User: The target is a bacterial protein of the antibiotic biosynthesis monooxygenase family, possibly one domain of it, and the binder is a 90-residue minibinder.
Target: MVFVIIRMKAIPGKRKELLQTFSSLIGSIRTDKGCNRCDVCQSTEDENKILLLEEWDSQENLNLHLKSGRFRVIRGATNLLQEPFKMMFLKAFHPAGLEEN
Starting design: NKEKKISELSMRVIELMIALGSEDETVEVPESLARAFMNFAYFLEDPKGDRDEFIKILEEFLKQVEKEDDEGLKEIEEALKEIIKLLKSN

In silico complex, binder last:
Amino acid sequence: MVFVIIRMKAIPGKRKELLQTFSSLIGSIRTDKGCNRCDVCQSTEDENKILLLEEWDSQENLNLHLKSGRFRVIRGATNLLQEPFKMMFLKAFHPAGLEEN
Amino acid sequence: NKEKKISELSMRVIELMIALGSEDETVEVPESLARAFMNFAYFLEDPKGDRDEFIKILEEFLKQVEKEDDEGLKEIEEALKEIIKLLKSN
Repeated sequence: MVFVIIRMKAIPGKRKELLQTFSSLIGSIRTDKGCNRCDVCQSTEDENKILLLEEWDSQENLNLHLKSGRFRVIRGATNLLQEPFKMMFLKAFHPAGLEEN
Repeated sequence: NKEKKISELSMRVIELMIALGSEDETVEVPESLARAFMNFAYFLEDPKGDRDEFIKILEEFLKQVEKEDDEGLKEIEEALKEIIKLLKSN
């Protein structure tokens, strides 16, 4: 199981455009092989802080997502951000042999 | 006020967790810690539970953080304790 946390700081005035971009993408991402969850949330304290939360069943399926055209659109959204987005990959470890192909 | 402080500390926990991994670096953790963090993050995104539910999520996350006994998690540990304290102060 691999989790992806992407933190973004939208340029003021570009928040709606950024959210619309993700609104159109997350439905498609959720249908990708191995995607267990894909959600966008806003900070209640700062509307311009946006988190993308993803849950993938394997590193292999995550890697396919990272190479996808949809992920290129996510990377291209940098023009709407005050600073480059920050991305964390969180890999949960388990006893070997249960979740591998 | 308490609600604003809780929100600020909750977002600080998210930022501290992200800071554990450099960009493009995978952080490997026990599944119990990963799940506890993600449950906390999901609750912040869509809070369907009440204060008691949030306290349960926070206490499980704190338990997993303390179990690691990791210096890099100390700021996260302290923030979680403060959030719980604020929630229980009524």
What does the site look like, and how does the starting design sit on it?

Model: The site is a sheet face. Its middle is greasy, with F3, I5, L51, L53, M88, L90 and F93, and charged residues such as R7, R37, D39, K49, E55 and K91 surround it. T44, E45 and H94 lie in loops at the edges. The binder's strand, T26 to P30, pairs with target strand 89–93 through backbone H-bonds from V27 and V29. Its helix 1 lays I14 and I18 on the sheet, while helix 2 contributes A34, F37, M38 and Y42. All of this comes from modelled structures, so every effect on binding here is a computed expectation, not a measurement.

User: Take E31P first, at the start of helix 2. What does it do?

Model: E31P is predicted to impair binding, so the starting design remains the current lead. E31 rests on the target's A92 and H-bonds to H94. P31 touches F93 and H94 but makes no H-bond, and E15 loses its salt bridge with the target's K49. Proline's lack of a polar side chain may be part of the cost.

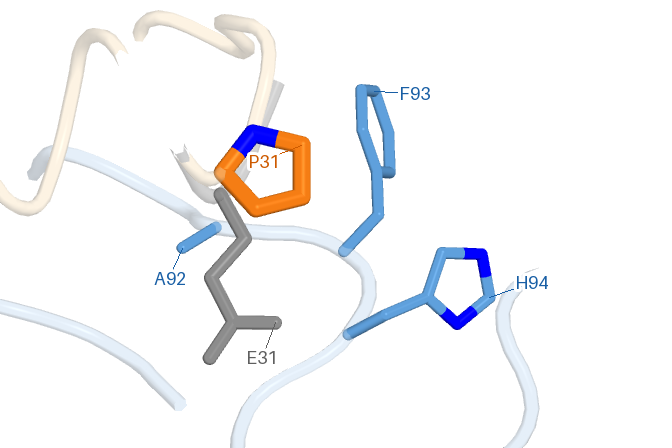
Close-up of E31P near the target's A92, F93 and H94, with the old side chain gray, the new one orange and the target's residues blue. Dashes in these pictures mark polar contacts in a single prediction; the text counts only contacts that most of the models share.

User: And a variant with E8I, E25I and A34P together?

Model: That combination is predicted to impair binding severely, and the lead is unchanged. In the lead, A34 sits on the target's F3 and L90, while E8 and E25 only graze E45 and F89. The variant has no reliable modelled pose, so there are no new contacts to read and no way to tell which change does the harm.

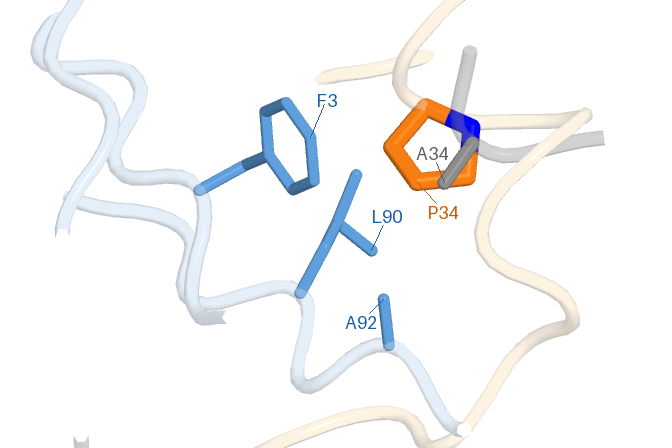
Close-up of A34P, with the target's F3, L90 and A92.

User: E28 is in the binder's strand. What about E28Y alone?

Model: Binding is predicted to be impaired by E28Y, and it is not kept. E28 lies against the target's K91; Y28 keeps that contact and adds F93. More contact does not help here, perhaps because tyrosine gives up the negative charge beside a lysine.

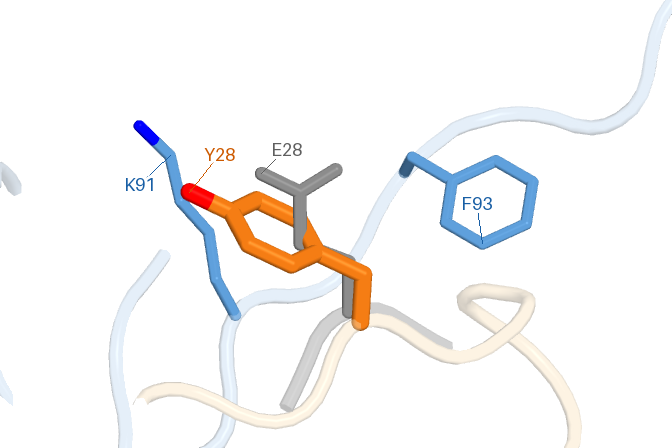
Close-up of E28Y, with the target's K91 and F93.

User: Next, S7A, E31S and Y42R in one variant?

Model: Together they are predicted to impair binding, so the lead stays as it is. A7 loses the H-bond to the target's T44 and rests on E45. S31 contacts H94 and forms a backbone H-bond with F93. Y42 had covered R37 and L53 and H-bonded to E55; R42 gains salt bridges with D39 and E55 but loses L53 and sits near R37. Like charges at R37 may contribute, though the three changes can't be separated.

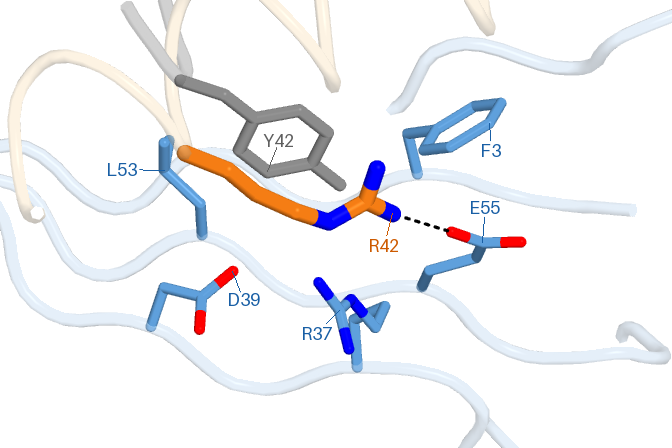
Close-up of Y42R, with the target's F3, R37, D39, L53 and E55.

User: What happens with P47W, further along helix 2?

Model: P47W is predicted to improve binding greatly, and it becomes the current lead. P47 has no steady contact with the target, and W47 only brushes T44. The binder's E45 is also no longer crowded against the like-charged D39, which may help, but such slight shifts don't account for so large a gain.

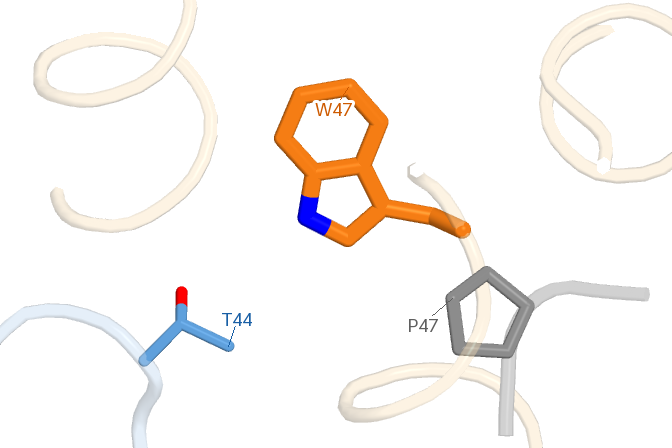
Close-up of P47W, with the target's T44.

User: On top of P47W, how do E25T, R35K and F37Y do?

Model: As a group they are predicted to impair binding, and none is carried forward. E25's backbone H-bond with the target's F89 disappears, leaving T25 a light touch. R35 rests on F3 and pairs with E55; K35 barely reaches F3 and loses the salt bridge. Y37 keeps F37's contacts with I5 and L90, but Y42 loses its H-bond to E55. The missing polar links are a plausible shared cause.

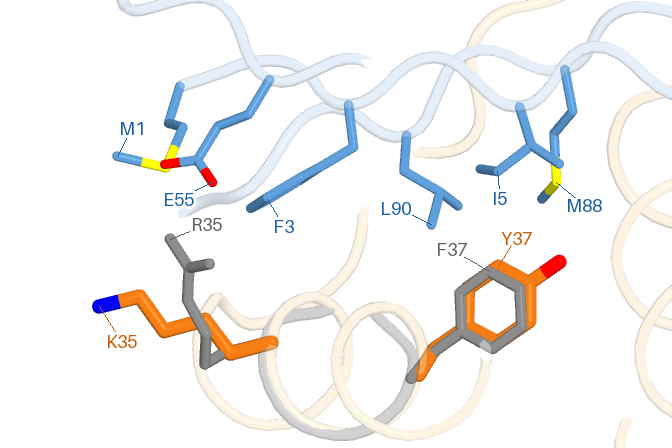
Close-up of F37Y and R35K, with the target's M1, F3, I5, E55, M88 and L90.

User: Then I14M, R35Y and E45R?

Model: This variant is predicted to impair binding by a wide margin, so P47W still leads. I14 sits firmly on the target's L51, whereas M14 touches I5 and L51 only lightly. Y35 keeps F3 but not the salt bridge with E55. In the lead, E45 rests on C41 and Q42, and its side chain H-bonds to Q42's backbone. R45 pairs with D39 instead, yet lies near R30 and R37, where its positive charge may be unwelcome.

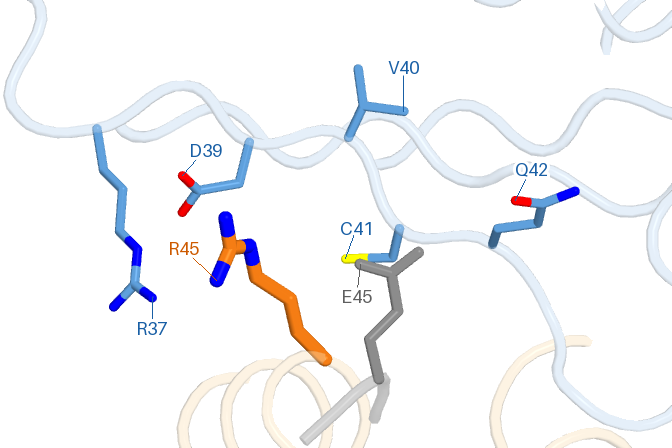
Close-up of E45R, with the target's R37, D39, V40, C41 and Q42.

User: What about I18V, P30D and Q64W?

Model: The trio is predicted to impair binding, and the lead holds. V18 keeps I18's contact with the target's I5, but trades R7 for K86 and M87. P30 sits on F93, which D30 scarcely meets; a charged side chain is probably a poor match for that aromatic ring. Position 64 has no steady target contact before or after. E23 gains a salt bridge with the target's R75, which evidently isn't enough.

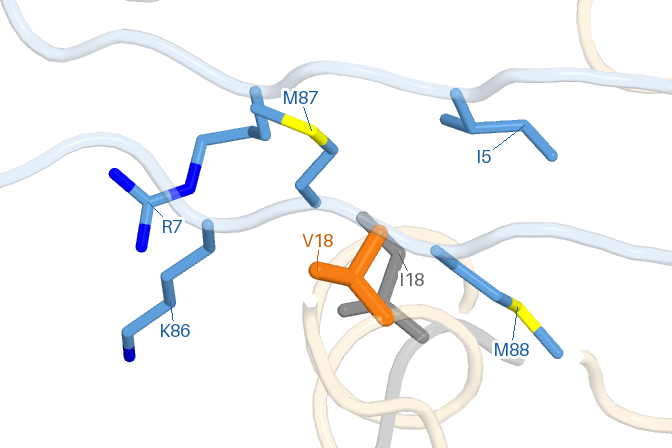
Close-up of I18V, with the target's I5, R7, K86, M87 and M88.

User: Suppose isoleucine goes in at three places: E28I, L44I and E45I.

Model: Binding is predicted to be much impaired, so these changes are dropped. I28 stays on the target's F93 but leaves K91. L44's faint contact with T44 and L51 vanishes. I45 reaches D39, C41 and L53, but has no side-chain H-bond to Q42's backbone. Replacing two acids with greasy side chains gives up charge and polarity, a likely weakness, though the blame can't be divided.

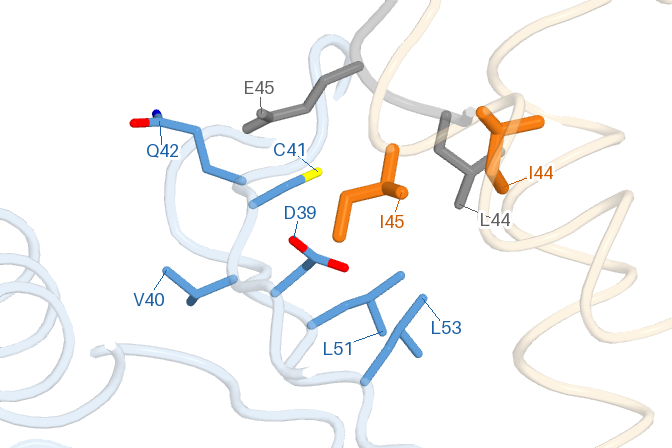
Close-up of E45I and L44I, with the target's D39, V40, C41, Q42, L51 and L53.

User: And G21Y, S32N and Y42D?

Model: The model expects this set to impair binding, and P47W remains the lead. Y21 newly covers the target's M88 and L90, but V27 loses its contacts with those same residues. Position 32 touches nothing either way. D42 keeps L53, loses R37 and the H-bond to E55, and comes close to D39, where two negative charges probably repel.

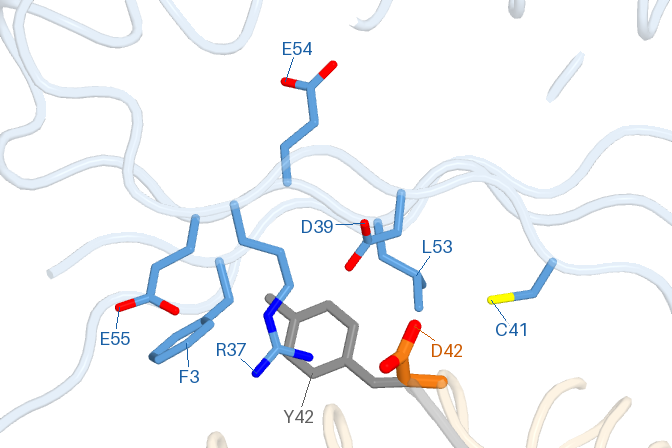
Close-up of Y42D, with the target's F3, R37, D39, C41, L53, E54 and E55.

User: Now S7R, I18F and L44V?

Model: Here binding is predicted to be impaired heavily, and the variant is set aside. S7 H-bonds to the target's T44 and rests on E45; the arginine there only skims E45. F18 spreads over I5, R7, K86 and M88, while I14 loses L51, V27 loses M88 and V29 loses L90. The bulkier phenylalanine may be pushing its neighbours aside. V44 touches nothing.

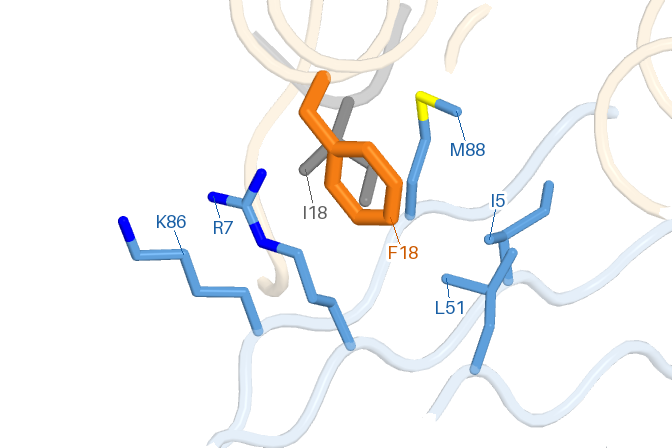
Close-up of I18F, with the target's I5, R7, L51, K86 and M88.

User: Back to position 31, with E31K on its own?

Model: E31K is predicted to leave binding about the same, so it is not adopted. In the lead, E31 rests on the target's A92 and its backbone H-bonds with F93. K31 keeps both and adds H94. Reversing the charge changes little, which suggests that charge matters little at this spot.

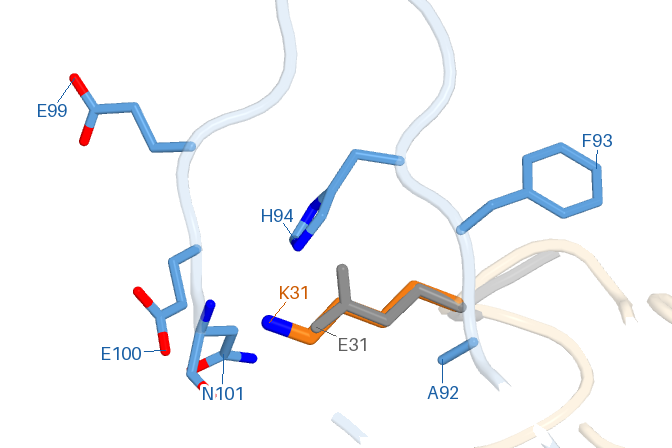
Close-up of E31K, with the target's A92, F93, H94, E99, E100 and N101.

User: How about E31S with K48L and I57L?

Model: This variant is predicted to improve binding, and with P47W retained it becomes the current lead. S31 keeps the backbone H-bond with the target's F93 but gives up A92. Positions 48 and 57 have no steady target contact before or after, and I18 loses R7. Nothing in these contacts explains the gain, so it belongs to the set.

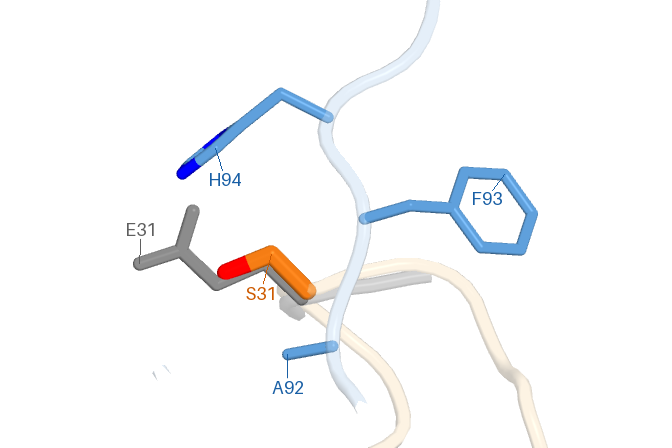
Close-up of E31S, with the target's A92, F93 and H94.

User: From that lead, S7A, T26I and E45S?

Model: Together they are predicted to impair binding badly, and all three are rejected. A7 only grazes the target's T44 and E45. I26 keeps K91 and gains F89. S45 stays on C41 but loses the H-bond to Q42's backbone, perhaps because serine is shorter than glutamate. E25 also loses M87 and F89, including its backbone H-bond.

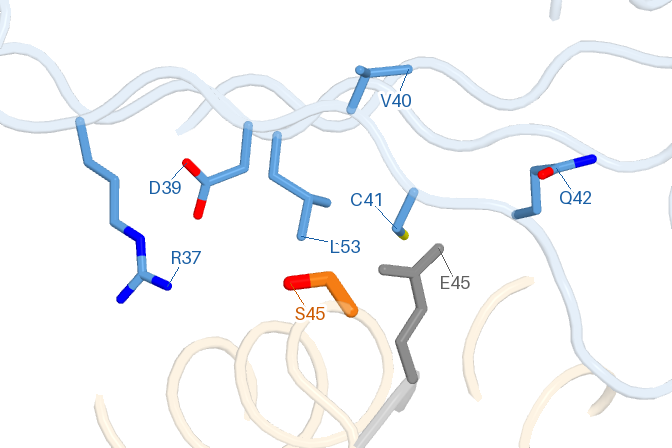
Close-up of E45S, with the target's R37, D39, V40, C41, Q42 and L53.

User: What does F37Y do by itself?

Model: Alone, F37Y is predicted to impair binding, so the lead doesn't move. Y37 still covers the target's I5, M88 and L90, as F37 does, while A34 loses A92. The likely problem is the added hydroxyl, a polar group among greasy side chains.

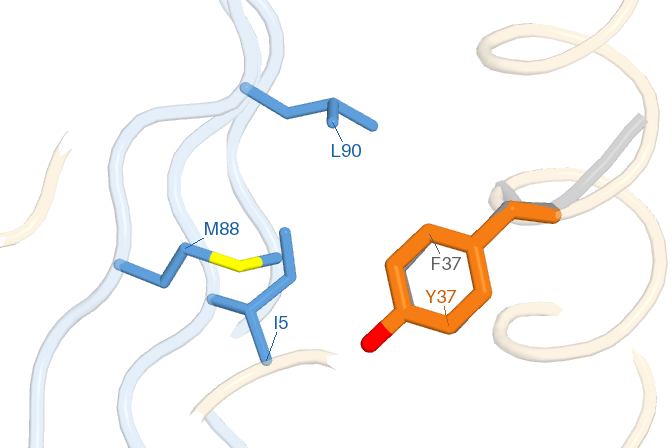
Close-up of F37Y, with the target's I5, M88 and L90.

User: And S7A, E25D and D69N?

Model: These three are predicted to improve binding, and they join the current lead. A7 gives up the H-bond to the target's T44 but rests on T44 and E45. D25 keeps the backbone H-bond with F89 while shedding side-chain contact with M87 and F89. Position 69 has no steady target contact. W47 now H-bonds to T44, which may offset the loss at position 7.

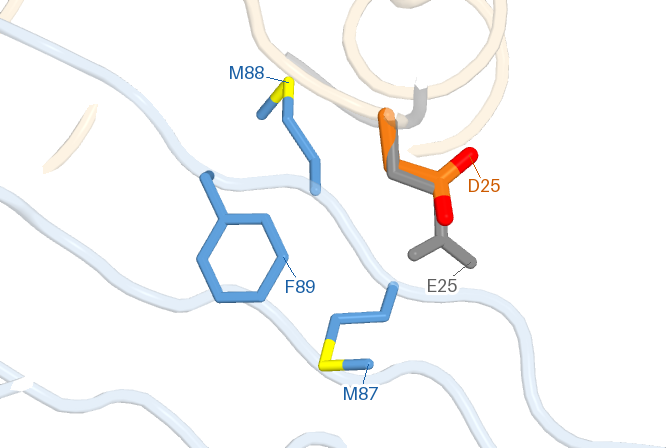
Close-up of E25D, with the target's M87, M88 and F89.

User: Does a variant with A7F, E28L and L44F do anything useful?

Model: It is predicted to impair binding drastically, so the lead is kept. A7 rests on the target's T44 and E45, E28 on K91 and F93, and L44 lightly on T44 and L51. With no trustworthy pose for the variant, its new contacts are unknown. Larger side chains at 7 and 44 may simply not fit, but that is a guess about a group.

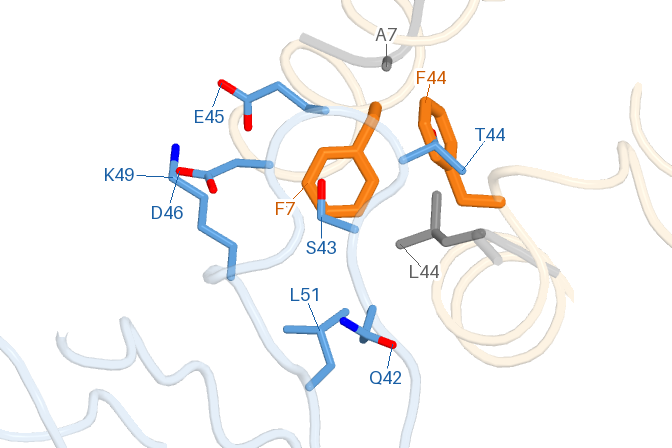
Close-up of A7F and L44F, with the variant laid onto the earlier design's pose and the target's Q42, S43, T44, E45, D46, K49 and L51.

User: Then D25L, T26M and P30I, around the strand?

Model: Those changes are predicted to impair binding strongly, and none is kept. In the lead, D25's backbone H-bonds with the target's F89, T26 rests on K91 and P30 on F93. Again the modelled pose is unreliable, so the contacts can't say which replacement is at fault.

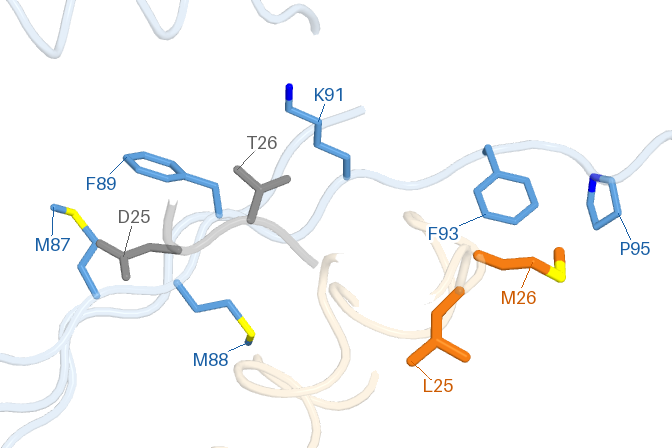
Close-up of D25L and T26M, with the variant laid onto the earlier design's pose and the target's M87, M88, F89, K91, F93 and P95.

User: And A7R, E15Q and V29L?

Model: Binding is again predicted to be impaired by a large margin, leaving the lead intact. The binder's new R7 H-bonds to the target's T44, and L29 keeps all of V29's contacts. Q15, however, loses the salt bridge with the target's R7, as expected for a neutral side chain. M11, M17 and A34 also lose contacts with S43, M88 and F3.

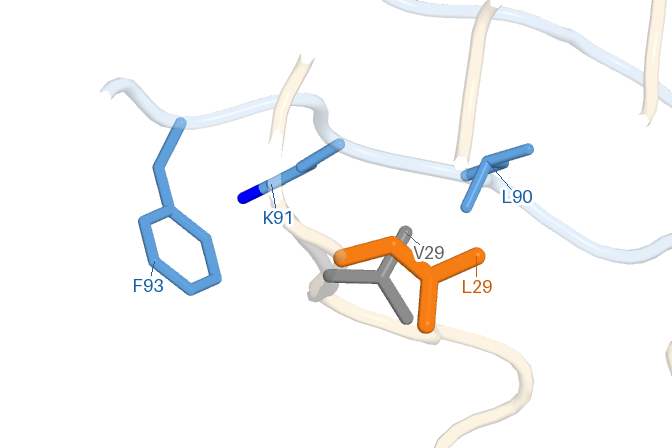
Close-up of V29L, with the target's L90, K91 and F93.

User: Which design stands at the end, and what does this target want from a binder?

Model: The best design carries S7A, E25D, E31S, P47W, K48L, I57L and D69N, and is predicted to bind far better than the start.
Final design: NKEKKIAELSMRVIELMIALGSEDDTVEVPSSLARAFMNFAYFLEDWLGDRDEFIKLLEEFLKQVEKENDEGLKEIEEALKEIIKLLKSN

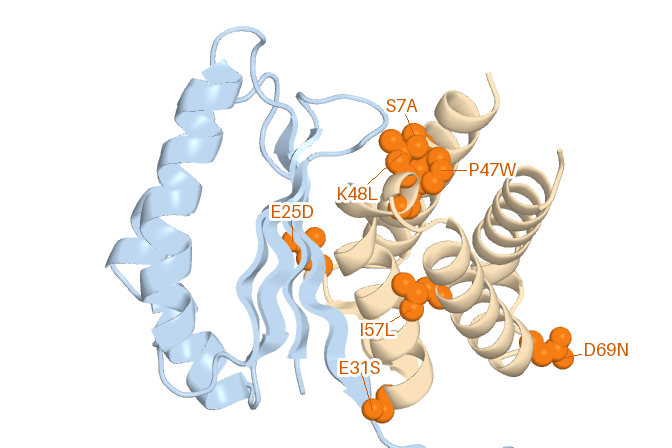
The whole final complex, with the target pale blue, the binder pale orange and the side chains that differ from the start shown as orange spheres.

The predictions favor a strand whose V27 and V29 backbones pair with the target's F89, K91 and F93. Beside it, they favor an acid at 28 near K91: tyrosine alone does worse, and isoleucine and leucine appear only in losing groups. P30 suits F93 better than the groups containing aspartate or isoleucine.

On helix 2, position 37 wants a purely greasy aromatic, since F37Y loses even alone. Y42, R35 and E45 look worth keeping for their polar links to E55 and Q42's backbone, although their replacements were only tried in company. The same doubt covers E15, which pairs with the target's R7, and I14 and I18 on the greasy sheet.

Position 31 is tolerant: lysine is neutral and serine sits in the best design, but proline does worse. At position 7, alanine appears in both winning and losing groups, while arginine and phenylalanine appear only in losing ones. Tryptophan at 47 is the clearest single gain, though its contacts don't fully explain it.

What to avoid, on these predictions, is a charge at 42, the loss of acids at 28 and 45, and the assumption that a bigger side chain or an extra contact means better binding.